Substitutions in a minibinder against a SpoIIAA-like protein

The target was a SpoIIAA-like protein from Celeribacter.

Target sequence: MTVQTRIIDHGRLIFLRFTGVQTAASVETDIQNVRNLIGFRPDIPELVDLSDIIEDNIDYNGMRRLARIVNDQSLDSDFKKRIALYAPHESTFGSARMFSTLTELEEGNTVSQAFHTPEEALAWLGRPETRFEDLPDYDLIAAE

Starting binder sequence: MPLPEEDLSPETRQDRAFLRHFMRDELGMPDEAIDKKLASKTPEQIAELARNIADWMRRRRARQ

The two are predicted to dock like this:
């Protein structure tokens, strides 16, 4: 079970990639560690790659906790924080949509949305790239 | 732009009631916050949110 998390493009984008089997506890730990990244600011947009998740074992209470953690991290922001969730598989897409729904309904400063393709996710973030491989610093992400 | 409840379709009224129930009973939100959230959304947004919750809950129950 693993996650890769990095601030890229001179602090303009946070990239997260989750792989394998995910639980509420593992994802919560990884999301909480995002604010410990050197250069973290609460308004930096996030791109979350969920394409290599084998299974998520996150129940309702877990999803609610994740949404609350994310909204709490953005409360100090002057602007709405955007989180793009790339989830090409239907089961993962449904979970990403549930997360987005919870963040929308609860109080917070986050806007999140699920996408089936990298191009859609990047366009929604206002990025000019159409593939993740074209992102600045992607060779550092691929090297692990 | 909020719409009075009497101007909403029956389907939208049902979706609003579902979301209100969810926000009150599951999320513990006070009525004023729920009213504000619902008033800020279009009928299409309300339907999508309600559908996302219902679909996810159905899939989780099927796992049991």
């Amino acid at each position: 079970m693993t996650v890769q998390t990095r601030i890229i493009d001179h602090g303009r984008l946070i990239f997260l990639r989750f792989t394998g089997v995910q639980t509420a506890a593992s994802v919560e730990t990884d999301i909480q560690n995002v604010r410990n990244l050197i250069g973290f600011r609460p308004d930096i947009p996030e791109l979350v790659d969920l394409s290599d998740i084998i299974e998520d074992n996150i129940d309702y209470n877990g999803m609610r906790r994740l949404a609350r953690i994310v909204n709490d991290q953005s409360l100090d922001s002057d602007f709405k924080k955007r989180i793009a969730l790339y989830a090409p598989h239907e089961s993962t897409f449904g979970s990403a949509r549930m997360f987005s729904t919870l963040t929308e309904l609860e109080e917070g400063n986050t806007v999140s949305q699920a996408f089936h393709t990298p191009e859609e996710a990047l366009a929604w973030l206002g990025r000019p790239e159409t593939r993740f491989e074209d992102l600045p610093d992607y060779d550092l992400i691929a090297a692990e | 732009m909020p719409l009075p409840e009497e101007d909403l379709s029956p389907e939208t009224r049902q979706d609003r009631a579902f979301l209100r129930h969810f926000m009150r009973d599951e999320l513990g939100m006070p009525d004023e916050a729920i009213d504000k959230k619902l008033a800020s959304k279009t009928p299409e947004q309300i339907a999508e949110l309600a559908r996302n919750i219902a679909d996810w809950m159905r899939r989780r129950r099927a796992r049991q």

All structures and binding effects described here were computed predictions, and none was measured in an experiment.

The first design combined Lys37→His, Asn52→Trp and Trp56→Ala, and was predicted to bind far less avidly than the starting binder, which remained the baseline. Binder Trp56 had rested against target Asp59, Tyr60, Met63 and Met98. Binder Asn52 had hydrogen-bonded to target Arg97 and Thr101, and binder Lys37 to the backbone of target Glu104 and Glu106. The variant could not be placed reliably on the target. Losing the large ring at 56 was a plausible cause, though any of the substitutions could have contributed.

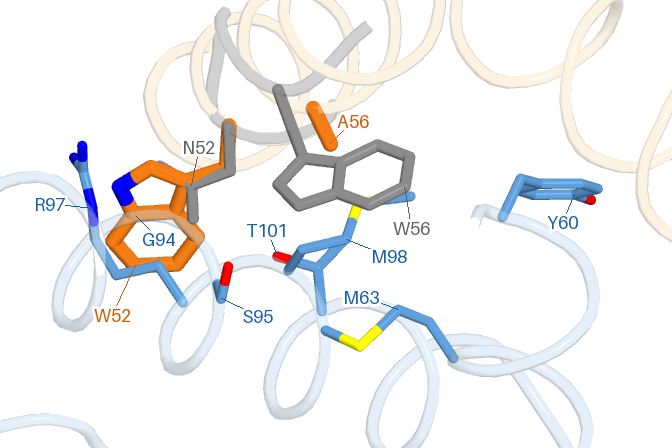
Trp56→Ala and Asn52→Trp overlaid on the baseline pose, with old side chains gray, new ones orange and target residues, including Tyr60, Arg97 and Met98, blue. Throughout, dashed lines are the polar contacts of just the one model drawn; the text goes by what most predictions agree on, which may be fewer bonds.

With Glu26→Asp, Lys37→Arg and Arg59→Met present, the binder's hold was expected to stay about the same, and the baseline was kept. Binder Asp26 made backbone hydrogen bonds to target Tyr60 and Arg64, Arg37 bonded to the target backbone at Leu105 instead of Glu104 and Glu106, and Met59 settled against target Ser91. Binder Met57 lost target Tyr60, and binder Arg60 its bond to target Ser95, so gains and losses may have cancelled.

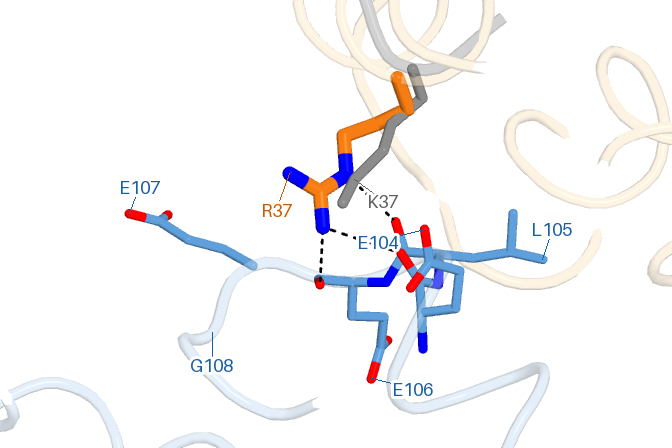
Lys37→Arg beside target Glu104, Leu105 and Glu106.

For Leu27→Asp, Met29→His and Leu49→Val, the computed call was far worse, and none was retained. Binder Leu27 had lain against target Arg64 and Leu105, Leu49 against target Thr101 and Glu104, and Met29 had just grazed target Leu105. No dependable model of the complex emerged. Swapping one leucine for a charged residue and shortening the other probably removed useful nonpolar contact.

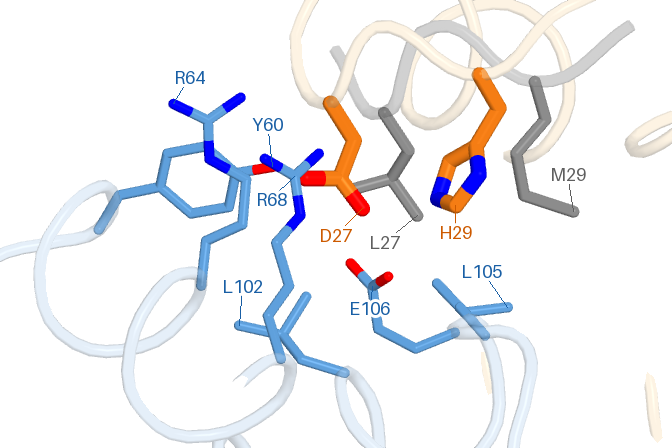
Leu27→Asp and Met29→His near target Arg64, Leu102 and Leu105.

Ser9→Ala with Arg51→Ala left predicted affinity essentially flat, so the baseline stood. Neither binder position, 9 in a loop or 51 in the third helix, had lasting contact with the target before or after, which probably explained the indifference.

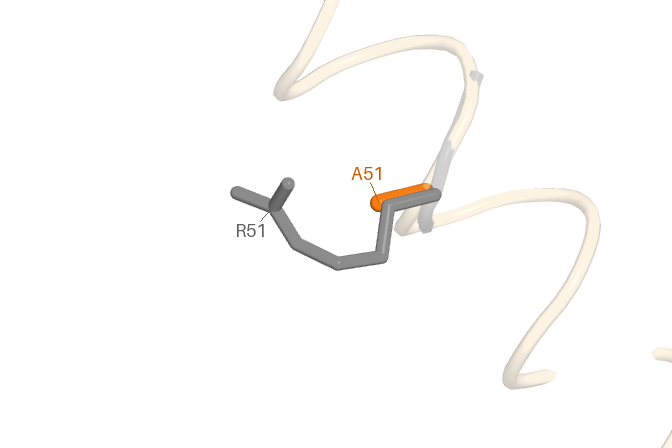
Arg51→Ala, with no target residue near enough to be drawn.

In the Met23→Phe and Leu27→Glu variant, modelled engagement with the target faded sharply, and the pair was dropped. Both original residues, in the binder's first helix, had leaned on target Leu105. There was no trustworthy structure to inspect, but an acid at 27 had again accompanied a large loss, suggesting that covering the target leucine mattered more than offering a charge to nearby target Arg64. The bulkier Phe23 could also have interfered.

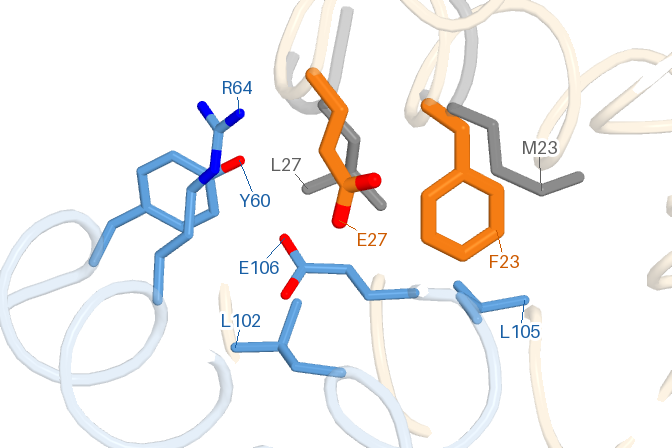
Leu27→Glu and Met23→Phe overlaid on the baseline pose, near target Arg64, Leu102 and Leu105.

The Leu49→His and Arg51→Glu mutant was predicted to bind more avidly, and it became the baseline. In the binder's third helix, His49 kept leucine's contacts with target Thr101 and Glu104, reached target Leu105 and added a hydrogen bond to Thr101. A ring that can both pack and hydrogen-bond seemed to suit this partly polar patch. Binder Glu51 only brushed target Arg97, though reversing its charge may have helped too.

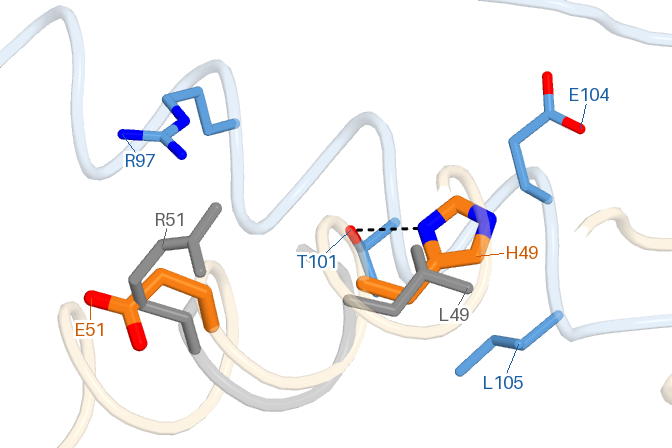
Leu49→His and Arg51→Glu with target Arg97, Thr101, Glu104 and Leu105.

Once Met1→Ser, Trp56→Phe and Arg60→Gln were added, the binder's hold was expected to tighten, and all were carried into a new baseline. Binder Phe56 met the same target residues as the tryptophan had: Asp59, Tyr60, Met63, Ser95 and Met98. Binder Gln60 lay against target Asp59, giving up arginine's salt bridge to target Asp56 and hydrogen bonds to target Ile58 and Ser95. Position 1 stayed free of steady contact. The smaller ring may have fitted more comfortably, but the contacts did not explain the gain.

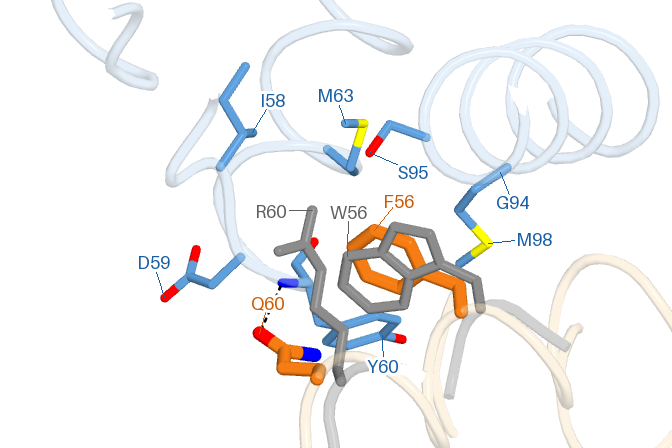
Trp56→Phe and Arg60→Gln among target Asp59, Tyr60, Met63 and Met98.

For Glu5→Pro and Glu26→Leu, the prediction was no real difference, and neither was kept. Binder position 5 had no stable partner. Binder Leu26 gave up glutamate's packing against target Tyr60 but hydrogen-bonded to target Tyr60 and Arg64 through its backbone, which may have made the side chain dispensable.

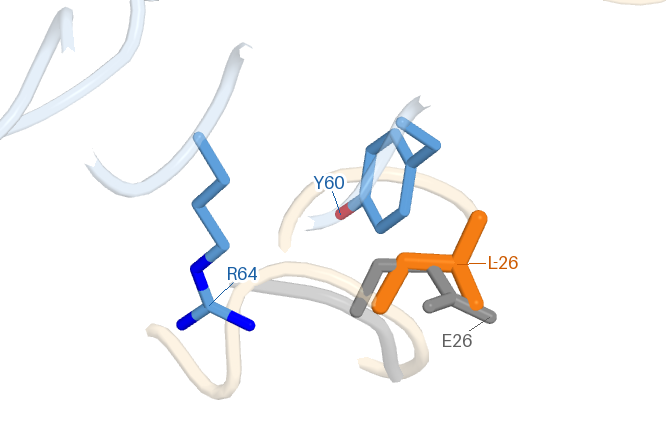
Glu26→Leu next to target Tyr60 and Arg64.

Phe22→Arg, Asp55→His and Phe56→Tyr sent predicted affinity down and were discarded. Binder Phe22 had nestled among target Tyr60, Leu102 and Leu105, whereas arginine only skimmed Tyr60. Binder Tyr56 gained a hydrogen bond to the backbone of target Ile58 but left target Asp59 and Tyr60, and position 55 lost a faint contact with target Gly94. Even a new salt bridge from binder Arg59 to target Asp56 apparently could not repay the lost aromatic packing.

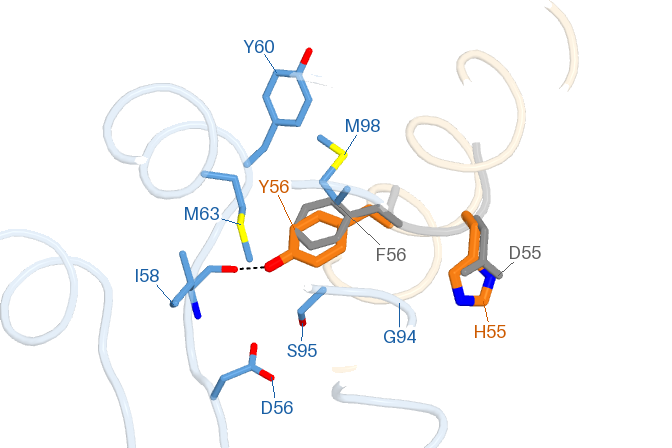
Phe56→Tyr and Asp55→His near target Ile58, Met63, Gly94 and Met98.

The Lys37→Glu and Phe56→Asn variant's computed engagement weakened greatly, leaving the baseline in place. Its position on the target was too uncertain to interpret. Glutamate could not donate the hydrogen bonds that binder Lys37 had given the target backbone, and a small polar asparagine seemed a poor replacement for a ring beside target Met63 and Met98.

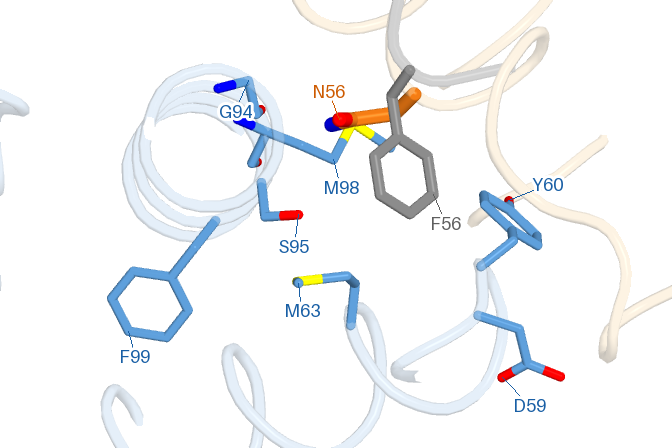
Phe56→Asn overlaid on the baseline pose, among target Tyr60, Met63 and Met98.

The Glu26→Trp, Phe56→Ile and Met57→Phe mutant was expected to bind far less avidly and was set aside. Binder Trp26 still reached target Tyr60 and Arg64, but Ile56 retained only target Met98, and Phe57 lost methionine's contact with target Tyr60. Binder Ile53 also came off target Met98, and His49 lost its bond to target Thr101. Being hydrophobic was perhaps not enough at 56, where a branched side chain covered less ground than a flat ring.

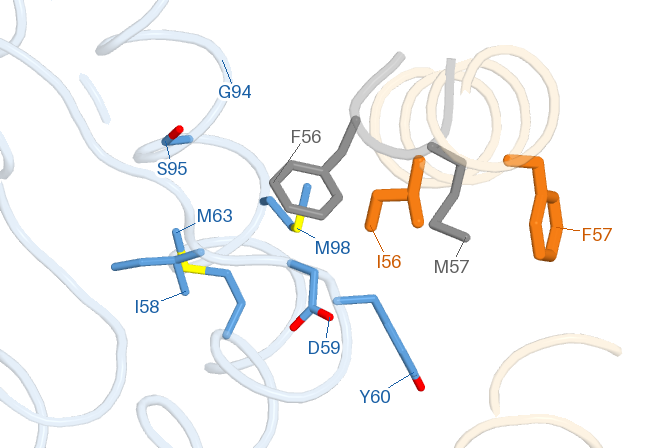
Phe56→Ile and Met57→Phe with target Tyr60, Met63 and Met98.

With Arg59→Gln and Gln60→Ile in place, the binder's grip was predicted to hold about level, and the baseline was unchanged. Binder Gln59 hydrogen-bonded to target Ser95 and the backbone of target Ser91, which arginine had hardly reached. Binder position 60 traded target Asp59 for Tyr60. The added bonds brought no clear benefit, possibly because they merely replaced bonds to water.

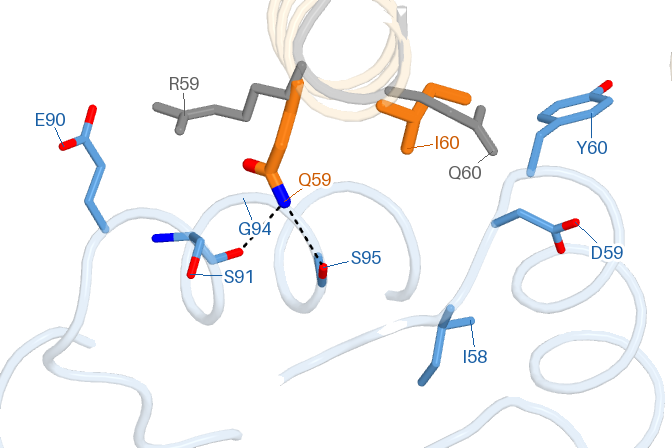
Arg59→Gln and Gln60→Ile near target Asp59, Tyr60, Ser91 and Ser95.

Glu26→Arg with Glu48→Val drew a computed call of little difference and was not adopted. Despite its reversed charge, binder Arg26 still lay against target Tyr60 and kept the backbone bond to target Arg64. Binder Val48 forfeited a salt bridge to target Arg97, suggesting that this bridge contributed little or was offset by new hydrogen bonds from binder Leu27 and Asn52.

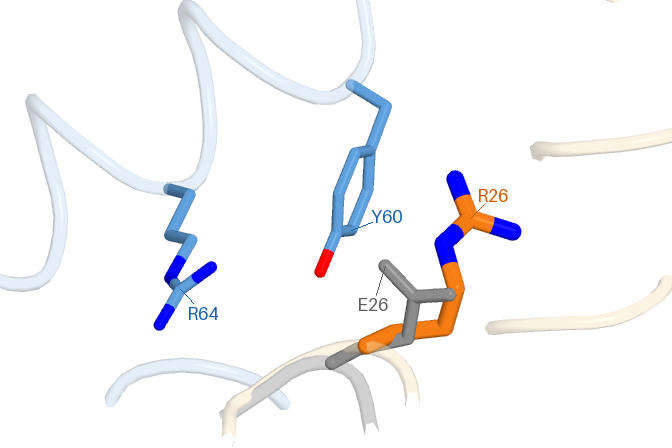
Glu26→Arg beside target Tyr60 and Arg64.

Predicted affinity after Arg13→Gln, Glu26→Leu and Arg63→Lys was roughly flat, so the baseline stayed. Binder Leu26 again used its backbone to bond to target Tyr60 and Arg64. Binder position 13 had no steady contact, and 63 only glanced off the target loop around Asp56, so there was probably little to lose.

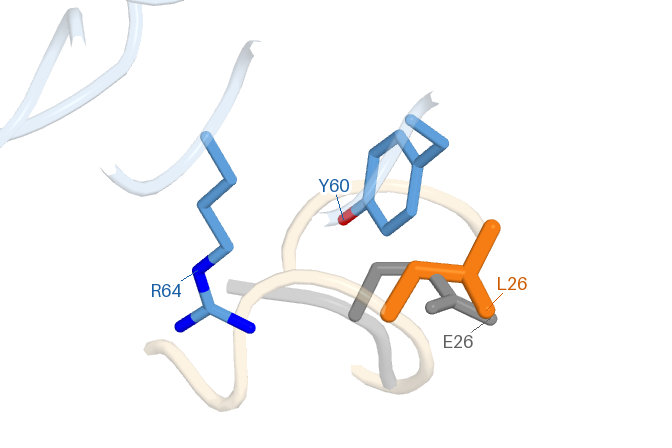
Glu26→Leu with target Tyr60 and Arg64.

The Phe22→Tyr and Phe56→Pro variant's modelled engagement fell steeply, and it went no further. No reliable bound arrangement was found. Proline removed the binder's ring at 56 and probably distorted the third helix, since it lacks the backbone hydrogen that helical bonding needs. The effect of the extra hydroxyl at 22 could not be separated out.

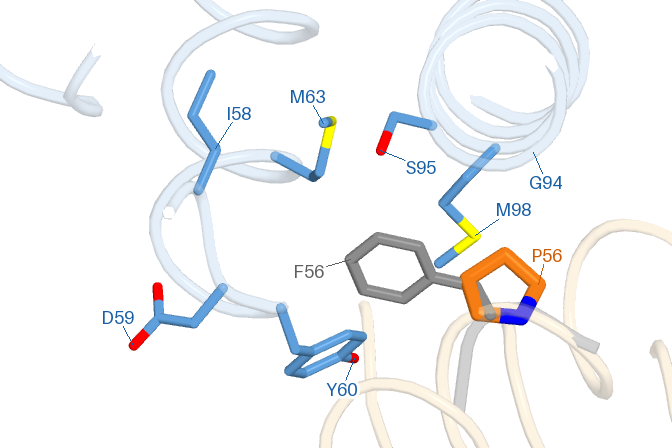
Phe56→Pro overlaid on the baseline pose, near target Tyr60, Met63 and Met98.

The Leu27→Phe and Asp55→Glu mutant was predicted to bind much as the baseline did, and did not replace it. Binder Phe27 kept leucine's contacts with target Arg64 and Glu106 and extended to target Leu102 and Leu105, while binder Glu55 formed a salt bridge with target Arg97. Position 27 seemed to have room for a larger nonpolar group, though the contacts did not show why nothing was gained.

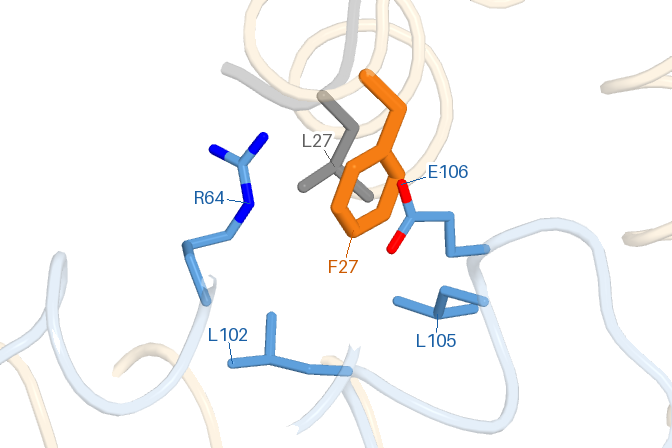
Leu27→Phe among target Arg64, Leu102, Leu105 and Glu106.

Given Glu26→Asp, Leu27→Arg and Met29→Val, the binder's hold was expected to loosen markedly, and the baseline remained. Binder Arg27 sat against target Arg68, bringing like charges together, and positions 26 and 29 lost touch with the target. Binder Phe22 also left target Leu102 and Leu105. Since Asp26 had been tolerated earlier, charge at 27 was the likelier cause.

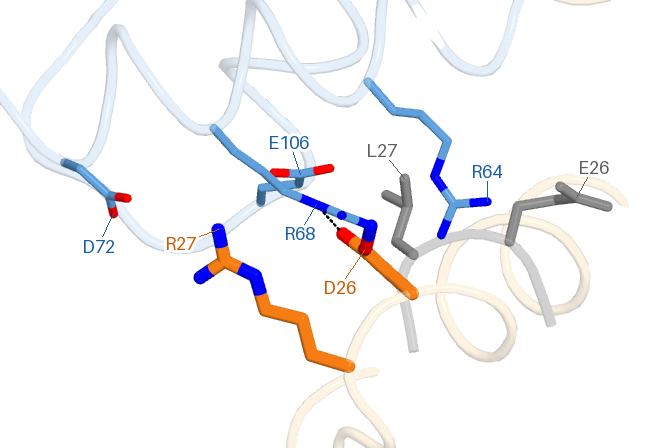
Leu27→Arg and Glu26→Asp, with the old binder overlaid on the new pose, near target Arg64 and Arg68.

For Leu19→Ala and Met29→Trp, the computed verdict was much worse, and both were dropped. Each original residue had only lightly touched target Leu105. Binder Trp29 spread over target Leu105, Glu106 and Glu107, but Ala19 made no steady contact, and binder Lys37 lost its bond to the backbone of target Glu106. Tryptophan may have crowded that lysine, or alanine may have weakened the binder's own core.

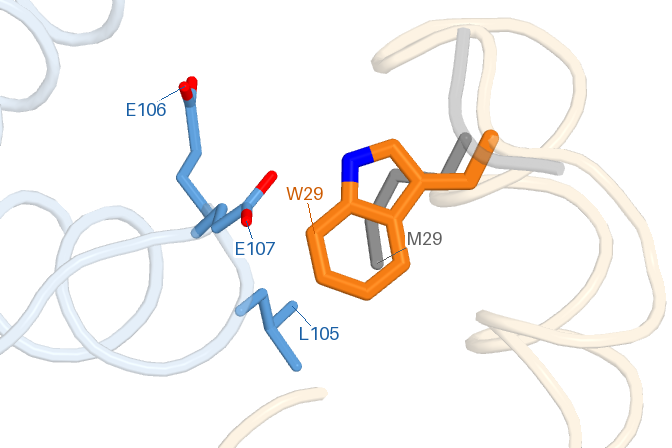
Met29→Trp beside target Leu105, Glu106 and Glu107.

Phe22→Ser, Glu26→Gln and Glu48→Asp brought predicted affinity far down and were not kept. Binder Ser22 hydrogen-bonded to target Tyr60 but no longer covered target Leu102 and Leu105. Binder Gln26 kept most of glutamate's contacts, and Asp48 lost the salt bridge to target Arg97. Positions 26 and 48 had accepted other substitutions, which pointed to the missing ring at 22.

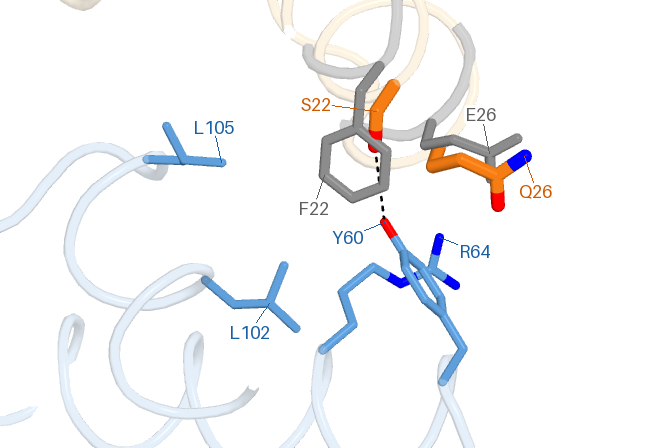
Glu26→Gln and Phe22→Ser with target Tyr60, Arg64, Leu102 and Leu105.

The best design overall carried Met1→Ser, Leu49→His, Arg51→Glu, Trp56→Phe and Arg60→Gln. It was predicted to bind better than the starting binder, and its interface was modelled with confidence.

Final binder sequence: SPLPEEDLSPETRQDRAFLRHFMRDELGMPDEAIDKKLASKTPEQIAEHAENIADFMRRQRARQ

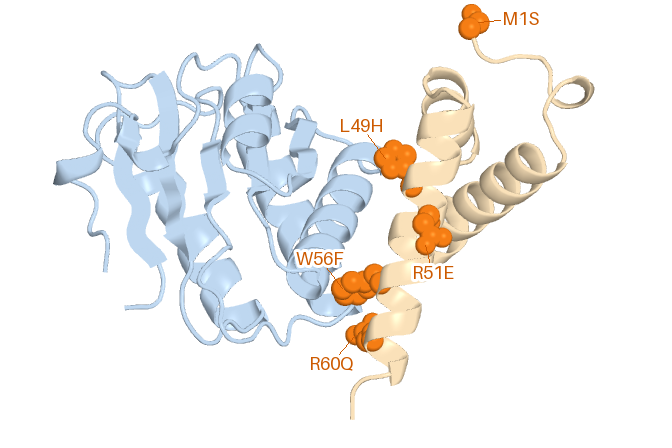
The whole final complex, with the target pale blue, the binder pale orange and side chains that differ from the start as orange spheres.

The predictions favored a binder that covered the nonpolar surface formed by target Tyr60, Met63, Met98, Leu102 and Leu105. That meant phenylalanine at binder position 22, phenylalanine or tryptophan at 56, and leucine or phenylalanine at 27, supported by binder Met23, Ile53 and Met57. Around this core, the favored design had binder His49 packing and bonding at target Thr101, binder Asn52 bonding to target Arg97 and Thr101, and binder Lys37 donating hydrogen bonds to the target backbone, a job arginine also managed. Since substitutions always came in groups, these individual roles remained inferences.

The predictions disfavored designs with either charge at binder position 27, no aromatic ring at 22 or 56, or a small residue at 19 paired with a bulky one at 29. Binder position 26 accepted quite different side chains, and extra polar contacts from 55 or 59 brought no clear predicted gain.